# Reading a nanobody interface on acyl carrier protein

A serine sits at the heart of this site, in the Asp-Ser-Leu motif where acyl carrier proteins receive their phosphopantetheine arm. Our target was the acyl carrier protein (ACP) of Mycoplasmopsis, and our binder was a nanobody. All the structures were modeled, and every effect on binding is an estimate that no experiment has checked.

The target sequence: MNTREIIIKKLQNLTKVKFNEDSLLEDLKIDSLDLAELIIEAEQAFEISIDDNKLNDVKTVKDVILLIENSN

The starting nanobody: QVQLVESGGGVVQPGRSLRLSCAASGFTGILVSMGWYRQAPGKQRELVASIEIISDGTNYADSVKGRFTISRDNSKNTMYLQMNSLKPEDTAVYYCATETLRRRTGVPTTHWGQGTQVTVSS

Folding the sequences together gives this model.
């Protein structure tokens, strides 16, 4: 399972709202604690270190995917 | 070690404004939220305003809604509380607080500043 598929699956478990890559995380009712846990799980799963400063720029589902992919 | 430094407190007349600042440094986990709490003499500490770091959601106590605004400067890890139309009941020690999530354990941890006094009186 590639990075994108793993992240989408994890996001599907965090929200009841259907979404696509352009969806805002705010609209999915996913809070920062949920996203932080997802980030930690991704760091462990892919053995990467994600820059906390780049988390401030994350707004959409696509942003989460790119953040993790670009840290791989 | 997490350090939170509050500033901007003081004595002002009713109806005036103050802006509190909280500079945060030394995080060893993911910063999840930042907020302001206040404690008046003889009362319990209460949430005033908070901001979610990743989703940018904000929350306000009903007693300050429309008068206070929380914001942050992402580049400086600095949080602000703009307090307009101050009332005597806003008199309290205001505390900056942050919540972090530890990377290795996933445990949420709350960190507190030492507080800054705000006094609203004529």
């Amino acid at each position: 399972m590639n990075t994108r598929e793993i992240i989408i699956k994890k996001l599907q478990n965090l929200t009841k709202v259907k979404f696509n890559e352009d969806s805002l995380l705010e609209d999915l009712k996913i809070d920062s604690l949920d996203l932080a846990e997802l980030i930690i799980e991704a760091e462990q799963a892919f053995e990467i270190s994600i820059d906390d400063n780049k988390l401030n720029d994350v707004k959409t589902v696509k942003d989460v995917i790119l953040l993790i992919e670009n840290s791989n | 070690q997490v350090q939170l430094v509050e500033s901007g407190g003081g004595v002002v007349q009713p109806g005036r404004s103050l802006r509190l600042s909280c500079a945060a440094s030394g995080f060893t986990g993911i910063l999840v939220s930042m907020g302001w709490y206040r404690q008046a003499p003889g009362k319990q500490r209460e949430l005033v305003a908070s901001i979610e770091i990743i989703s940018d959601g904000t929350n306000y106590a009903d007693s300050v809604k429309g008068r206070f605004t929380i914001s942050r400067d992402n580049s400086k890890n600095t949080m602000y509380l703009q307090m307009n139309s101050l009332k005597p009941e806003d008199t309290a020690v205001y505390y900056c607080a942050t919540e972090t999530l530890r990377r290795r354990t996933g445990v949420p941890t709350t960190h507190w500043g030492q507080g800054t006094q705000v006094t609203v009186s004529s």

Numbering runs sequentially along each chain, with no antibody scheme. That serine was target S32, and the binder surrounded it with V32 from CDR1 and E52, I53 and I54 from CDR2. Binder I30 and L101 lay against a hydrophobic stretch of the target helix, from L33 to I40, while binder R103 formed salt bridges with target E43 and D52.

We will compare each variant with its parent, the best design up to that point.

## V32E

V32E, in CDR1, was predicted to be harmful. The valine had rested against target S32 and L33, whereas the glutamate variant could not be placed reliably on the target. A charge was probably unwelcome beside that leucine, and valine stayed.

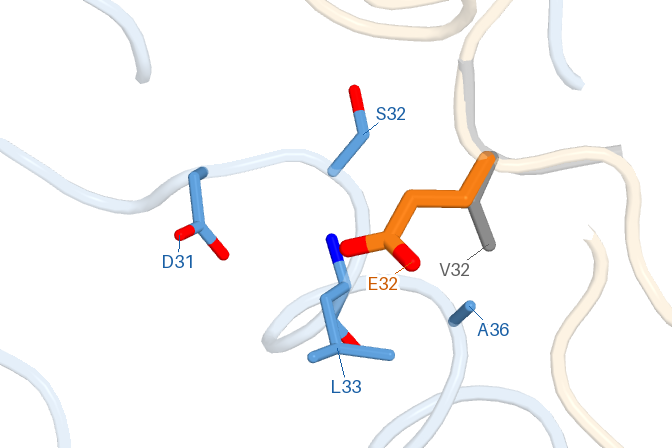
V32E is overlaid on the parent's pose, with the old side chain gray, the new one orange, and target D31, S32, L33 and A36 blue. Only one of the repeated predictions is pictured each time, with dashes for its possible hydrogen bonds; the discussion ignores those that don't recur across predictions.

## S55L

With S55L in CDR2, the variant was expected to be a stronger binder. Serine had only grazed target E26 and S32. Leucine reached target L25, I30, D31, S32 and L35, and its backbone hydrogen-bonded to S32.

Binder I30 and I54 also gained contact with the target's own L55, although hydrogen bonds from binder I53 to target S32 and binder R72 to target N56 disappeared. Covering the hydrophobic patch plausibly outweighed those losses. This variant became the parent.

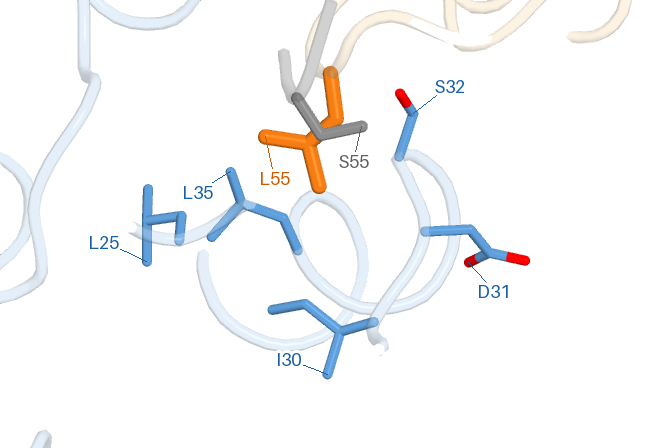
S55L is shown with target L25, I30, D31, S32 and L35.

## R102S

R102S, in CDR3, was superior by the score and was carried forward. Arginine and serine alike made only glancing contact with target I40, so the contacts did not explain the gain.

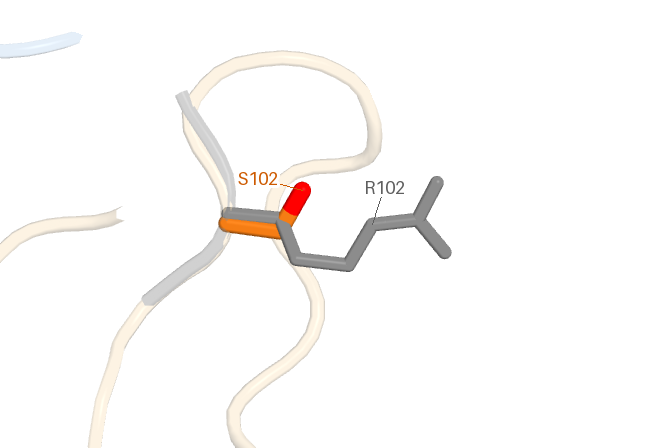
R102S is shown with no target residue near enough to draw.

## P108L

The CDR3 substitution P108L was predicted to be harmless, with no clear benefit. Leucine settled against target L33, which proline had only brushed, and binder I54 picked up target A36. Notice that extra contact did not guarantee a better design. The parent kept its proline.

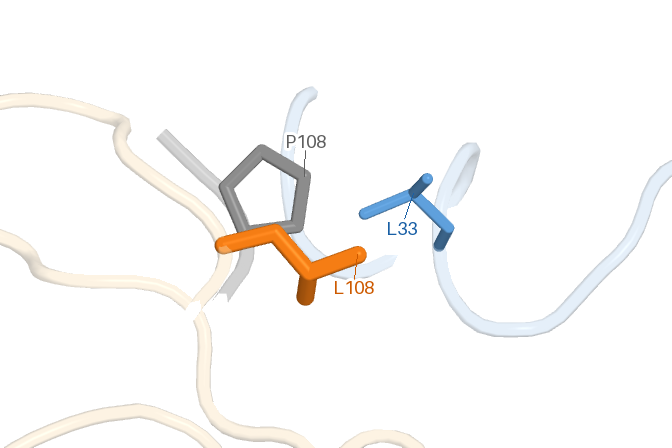
P108L appears beside target L33.

## L101W

L101W was predicted to destabilize the complex severely. In the parent, this CDR3 leucine lay among target L33, A36, E37 and I40. With tryptophan, no dependable binding arrangement emerged. The double ring may have been too bulky for that helix face, and leucine was retained.

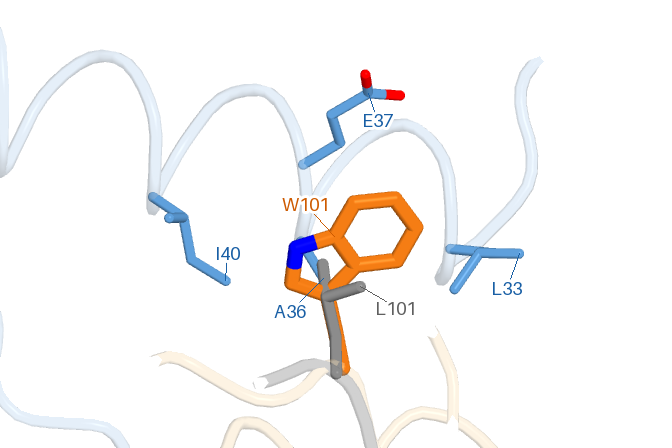
L101W is shown with target L33, A36, E37 and I40.

## E52Y

A weaker binder was expected from E52Y, in CDR2. Glutamate had touched target D31 and hydrogen-bonded to both the side chain and backbone of target S32. Tyrosine merely leaned on S32, and binder L55 lost its contacts with target I30 and S32.

Binder R72 regained its hydrogen bond to target N56, but that apparently could not replace a carboxylate accepting hydrogen bonds at the start of a helix. Glutamate stayed.

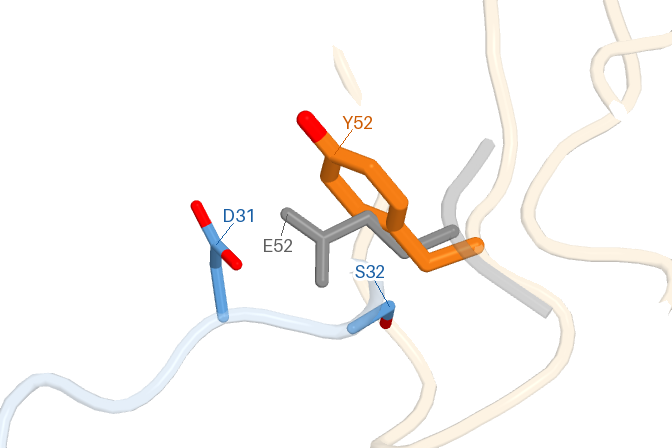
E52Y appears with target D31 and S32.

## D56G

By the score, D56G in CDR2 was level with the parent. Neither aspartate nor glycine held a lasting contact with the target, and binder I30 lost touch with target L55 at no evident cost. The substitution was not adopted.

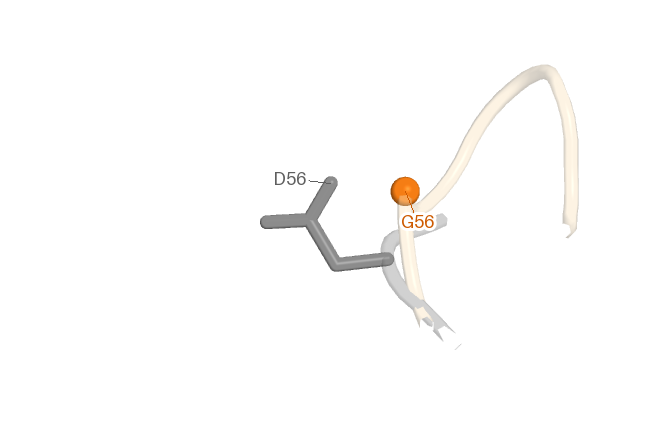
D56G is shown without target residues, none being close enough.

## I53L

I53L, also in CDR2, was predicted to be harmless but offered no advantage. Both isomers only skimmed target S32 and N56, so moving the side chain's branch presumably changed little. The parent stood.

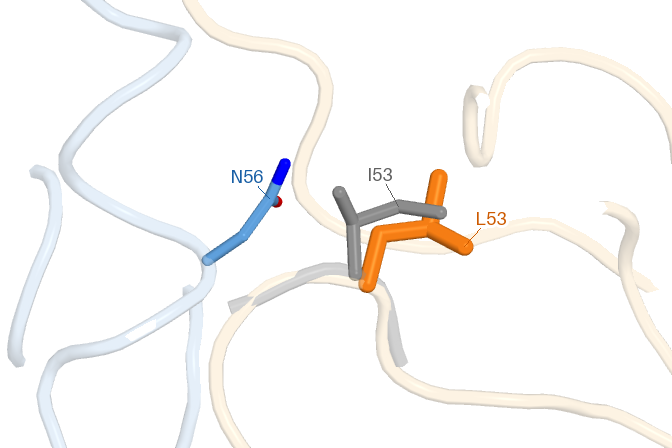
I53L is shown near target N56.

## L55P

The L55P variant was expected to bind about as well as the parent. Proline kept contact with target L25, S32 and L35 and added E26, while giving up I30 and D31. The backbone hydrogen bond to target S32 was gone, as was the bond from binder E52 to that serine's backbone.

Elsewhere, binder I30 lost target A36 and L55, while binder I54 reached target V58 and binder R72 bonded to target N56. These changes may have balanced out, with the nonpolar ring still covering much of the patch. Leucine remained.

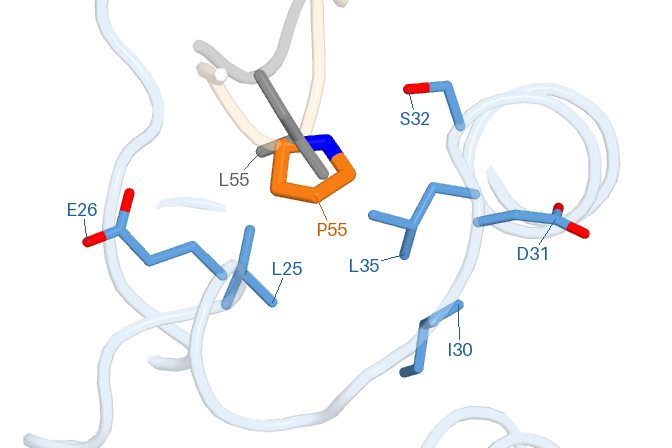
L55P appears among target L25, E26, I30, D31, S32 and L35.

## I30L

In the binder's CDR1, I30L was inferior by the score. Isoleucine had contacted target A36, I40 and L55, and leucine kept these while adding I39 and D52. Meanwhile, binder I54 traded target L55 for A36.

The broader contact did not account for the decline, though the beta-branched isoleucine may simply have fitted more comfortably. It was kept.

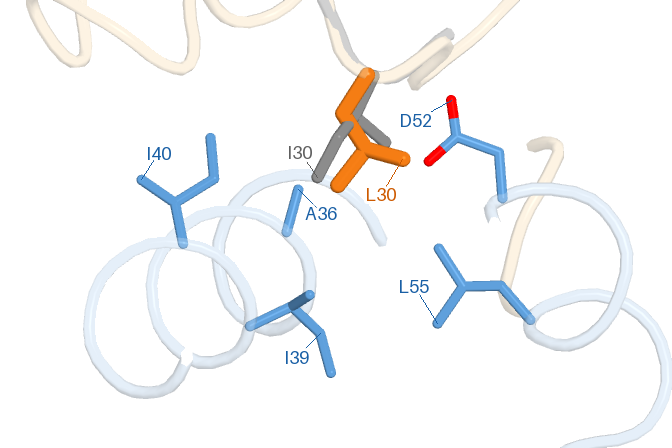
Binder I30L is shown with target A36, I39, I40, D52 and L55.

## G29K

Next door, G29K was predicted to be very harmful. Glycine and lysine each scarcely reached target D52, and the only new contact joined binder I54 to target A36, leaving the large drop unexplained. One possibility is that CDR1 needed a backbone shape that glycine adopts more easily than other residues. Glycine stayed.

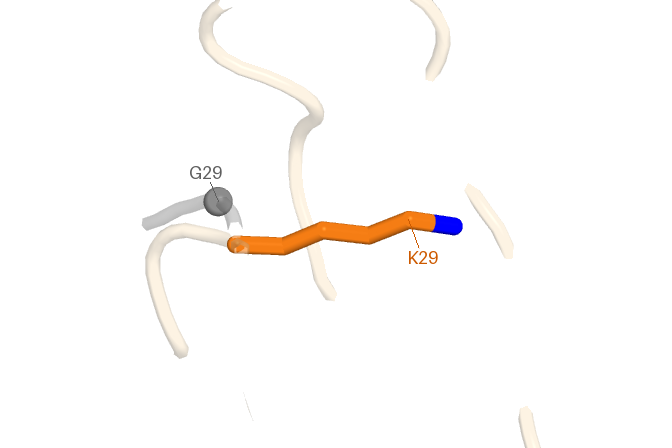
G29K is shown with no target residue within drawing distance.

## L101V

Shortening the CDR3 side chain with L101V was predicted to destabilize the complex. Valine held on to target I40 but lost L33, A36 and E37, and binder R103 no longer packed against target E43.

Taken with the tryptophan variant, this suggested a size requirement: valine seemed too short to span the helix face, and tryptophan too large to fit. The parent was unchanged.

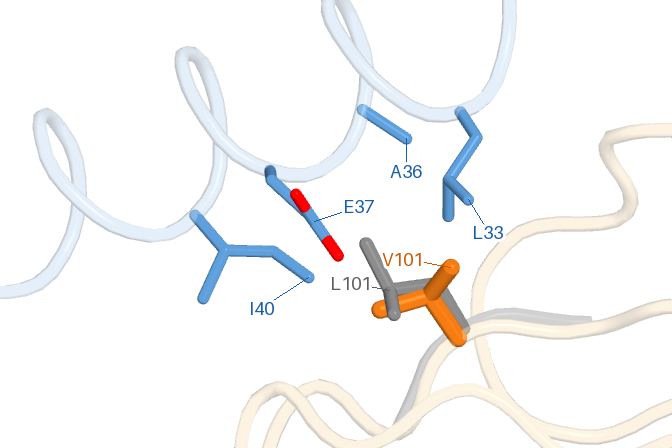
L101V appears with target L33, A36, E37 and I40.

## L55M

L55M in the binder was neither superior nor inferior by the score. Methionine preserved contact with target L25, D31 and S32, including the backbone hydrogen bond, and exchanged target I30 and L35 for E26. The position appeared to accept nonpolar side chains of quite different shapes. Leucine was retained.

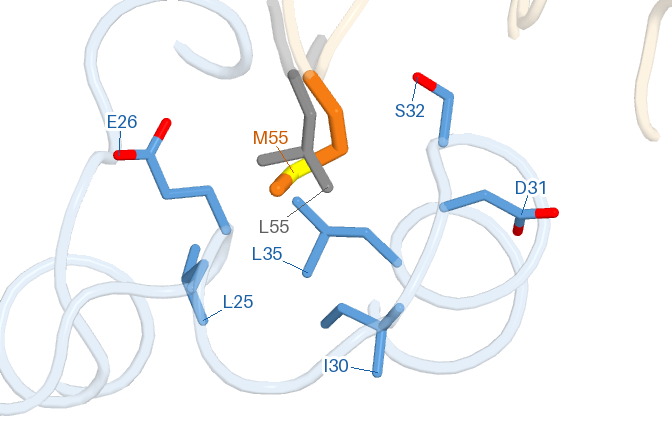
L55M is shown among target L25, E26, I30, D31, S32 and L35.

## E99M

The prediction for E99M, in CDR3, was neutral. Both side chains stayed at the fringe of target L33, although binder I54 gained contact with target A36. Removing a charge probably mattered little with so slight an approach to the target, and the variant was set aside.

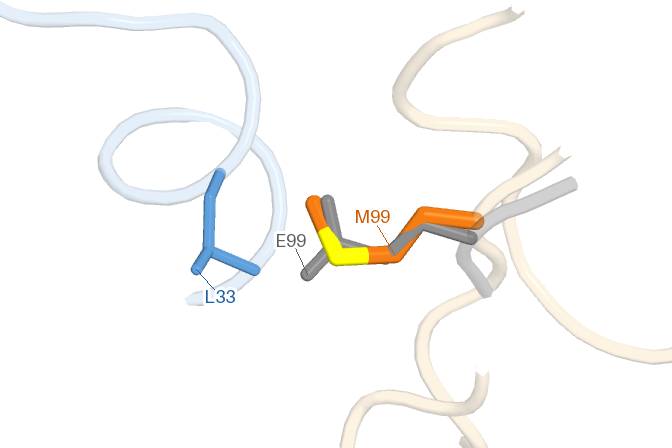
E99M appears near target L33.

## I53H

I53H was predicted to be helpful, and this variant became the parent. Like isoleucine, histidine made only marginal contact with target S32 and N56. The visible changes lay elsewhere: binder framework residue N74 now packed against target N56 and hydrogen-bonded to it, while binder D56 came near the similarly charged target E26.

Since leucine had made no difference here, the polar ring may have acted indirectly, adjusting how CDR2 and the neighboring framework met the target.

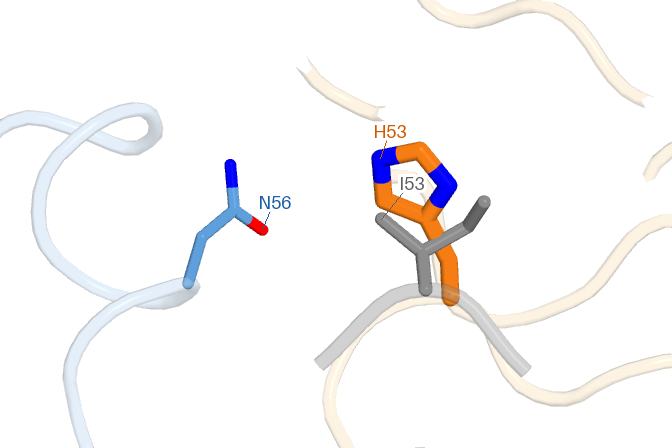
I53H is shown near target N56.

## L55G

Removing the binder's side chain with L55G was expected to give a weaker binder. The contacts with target L25, I30, D31, S32 and L35 vanished, along with the backbone hydrogen bond, leaving only a faint touch on target V58.

Binder I54 reached target L35, and binder H53 replaced N74 in bonding to target N56, but binder E52 also drew near the negative charge of target D31. Serine and glycine had now both fared worse than leucine, which pointed to a need for nonpolar bulk. Leucine stayed.

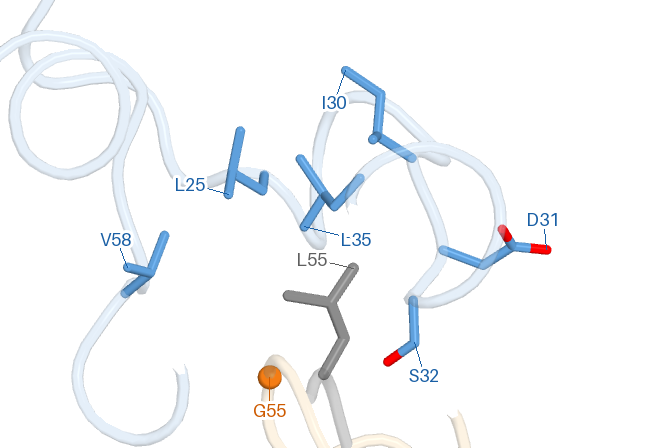
L55G appears with target L25, I30, D31, S32, L35 and V58.

## D56G, revisited

On the parent carrying H53, D56G was inferior by the score. Glycine removed the like-charge pairing with target E26 and made no stable contact itself. However, binder L55 lost its packing against target S32, and binder N74 lost its hydrogen bond to target N56.

Binder H53 bonded to N56 instead, and binder I54 met target L35, apparently without making up the difference. The same substitution had been neutral earlier, so its effect probably depended on the surrounding loop. Aspartate was kept.

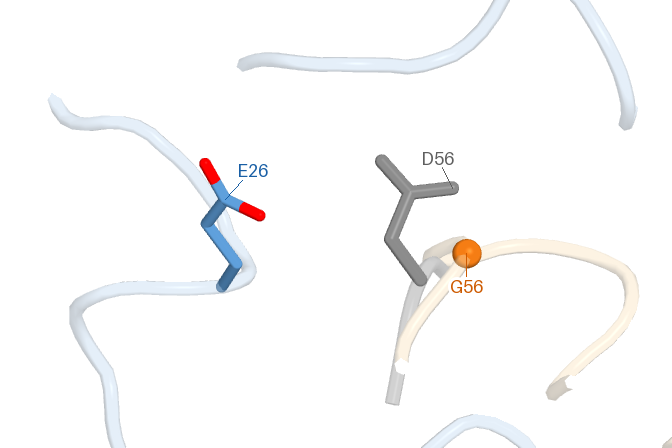
D56G is shown near target E26.

## S55L+R102S+I53H

The best design overall carried S55L+R102S+I53H. It was far superior to the start by the score, and its interface was predicted with moderate confidence.

Its sequence: QVQLVESGGGVVQPGRSLRLSCAASGFTGILVSMGWYRQAPGKQRELVASIEHILDGTNYADSVKGRFTISRDNSKNTMYLQMNSLKPEDTAVYYCATETLSRRTGVPTTHWGQGTQVTVSS

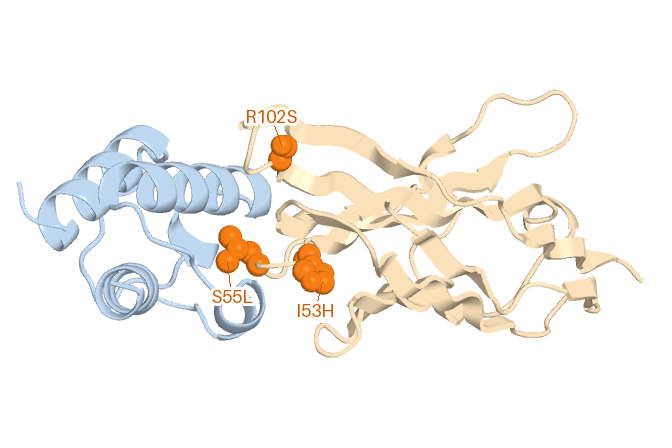
The whole final complex is shown with the target pale blue, the binder pale orange, and the side chains from S55L+R102S+I53H as orange spheres.

So what did this target want from a binder? Around target S32, the predictions favored hydrogen bonds from a glutamate at binder position 52 and from the backbone at 54 and 55, with valine at binder position 32 alongside. Binder position 55 called for a nonpolar side chain against the patch around target L25, where leucine, methionine and proline served about equally.

Along the target helix, the predictions favored isoleucine at binder position 30 and leucine at 101. Binder R103 supplied a positive charge for target E43 and D52, though it was never varied. At the binder's margins, H53 and S102 were preferred despite little direct contact.

The binder changes to avoid, by these predictions, were a negative charge at 32, tyrosine at 52, serine or glycine at 55, leucine at 30, and a much larger or a smaller side chain at 101. They also argued against lysine in place of G29 and, once H53 was present, glycine in place of D56.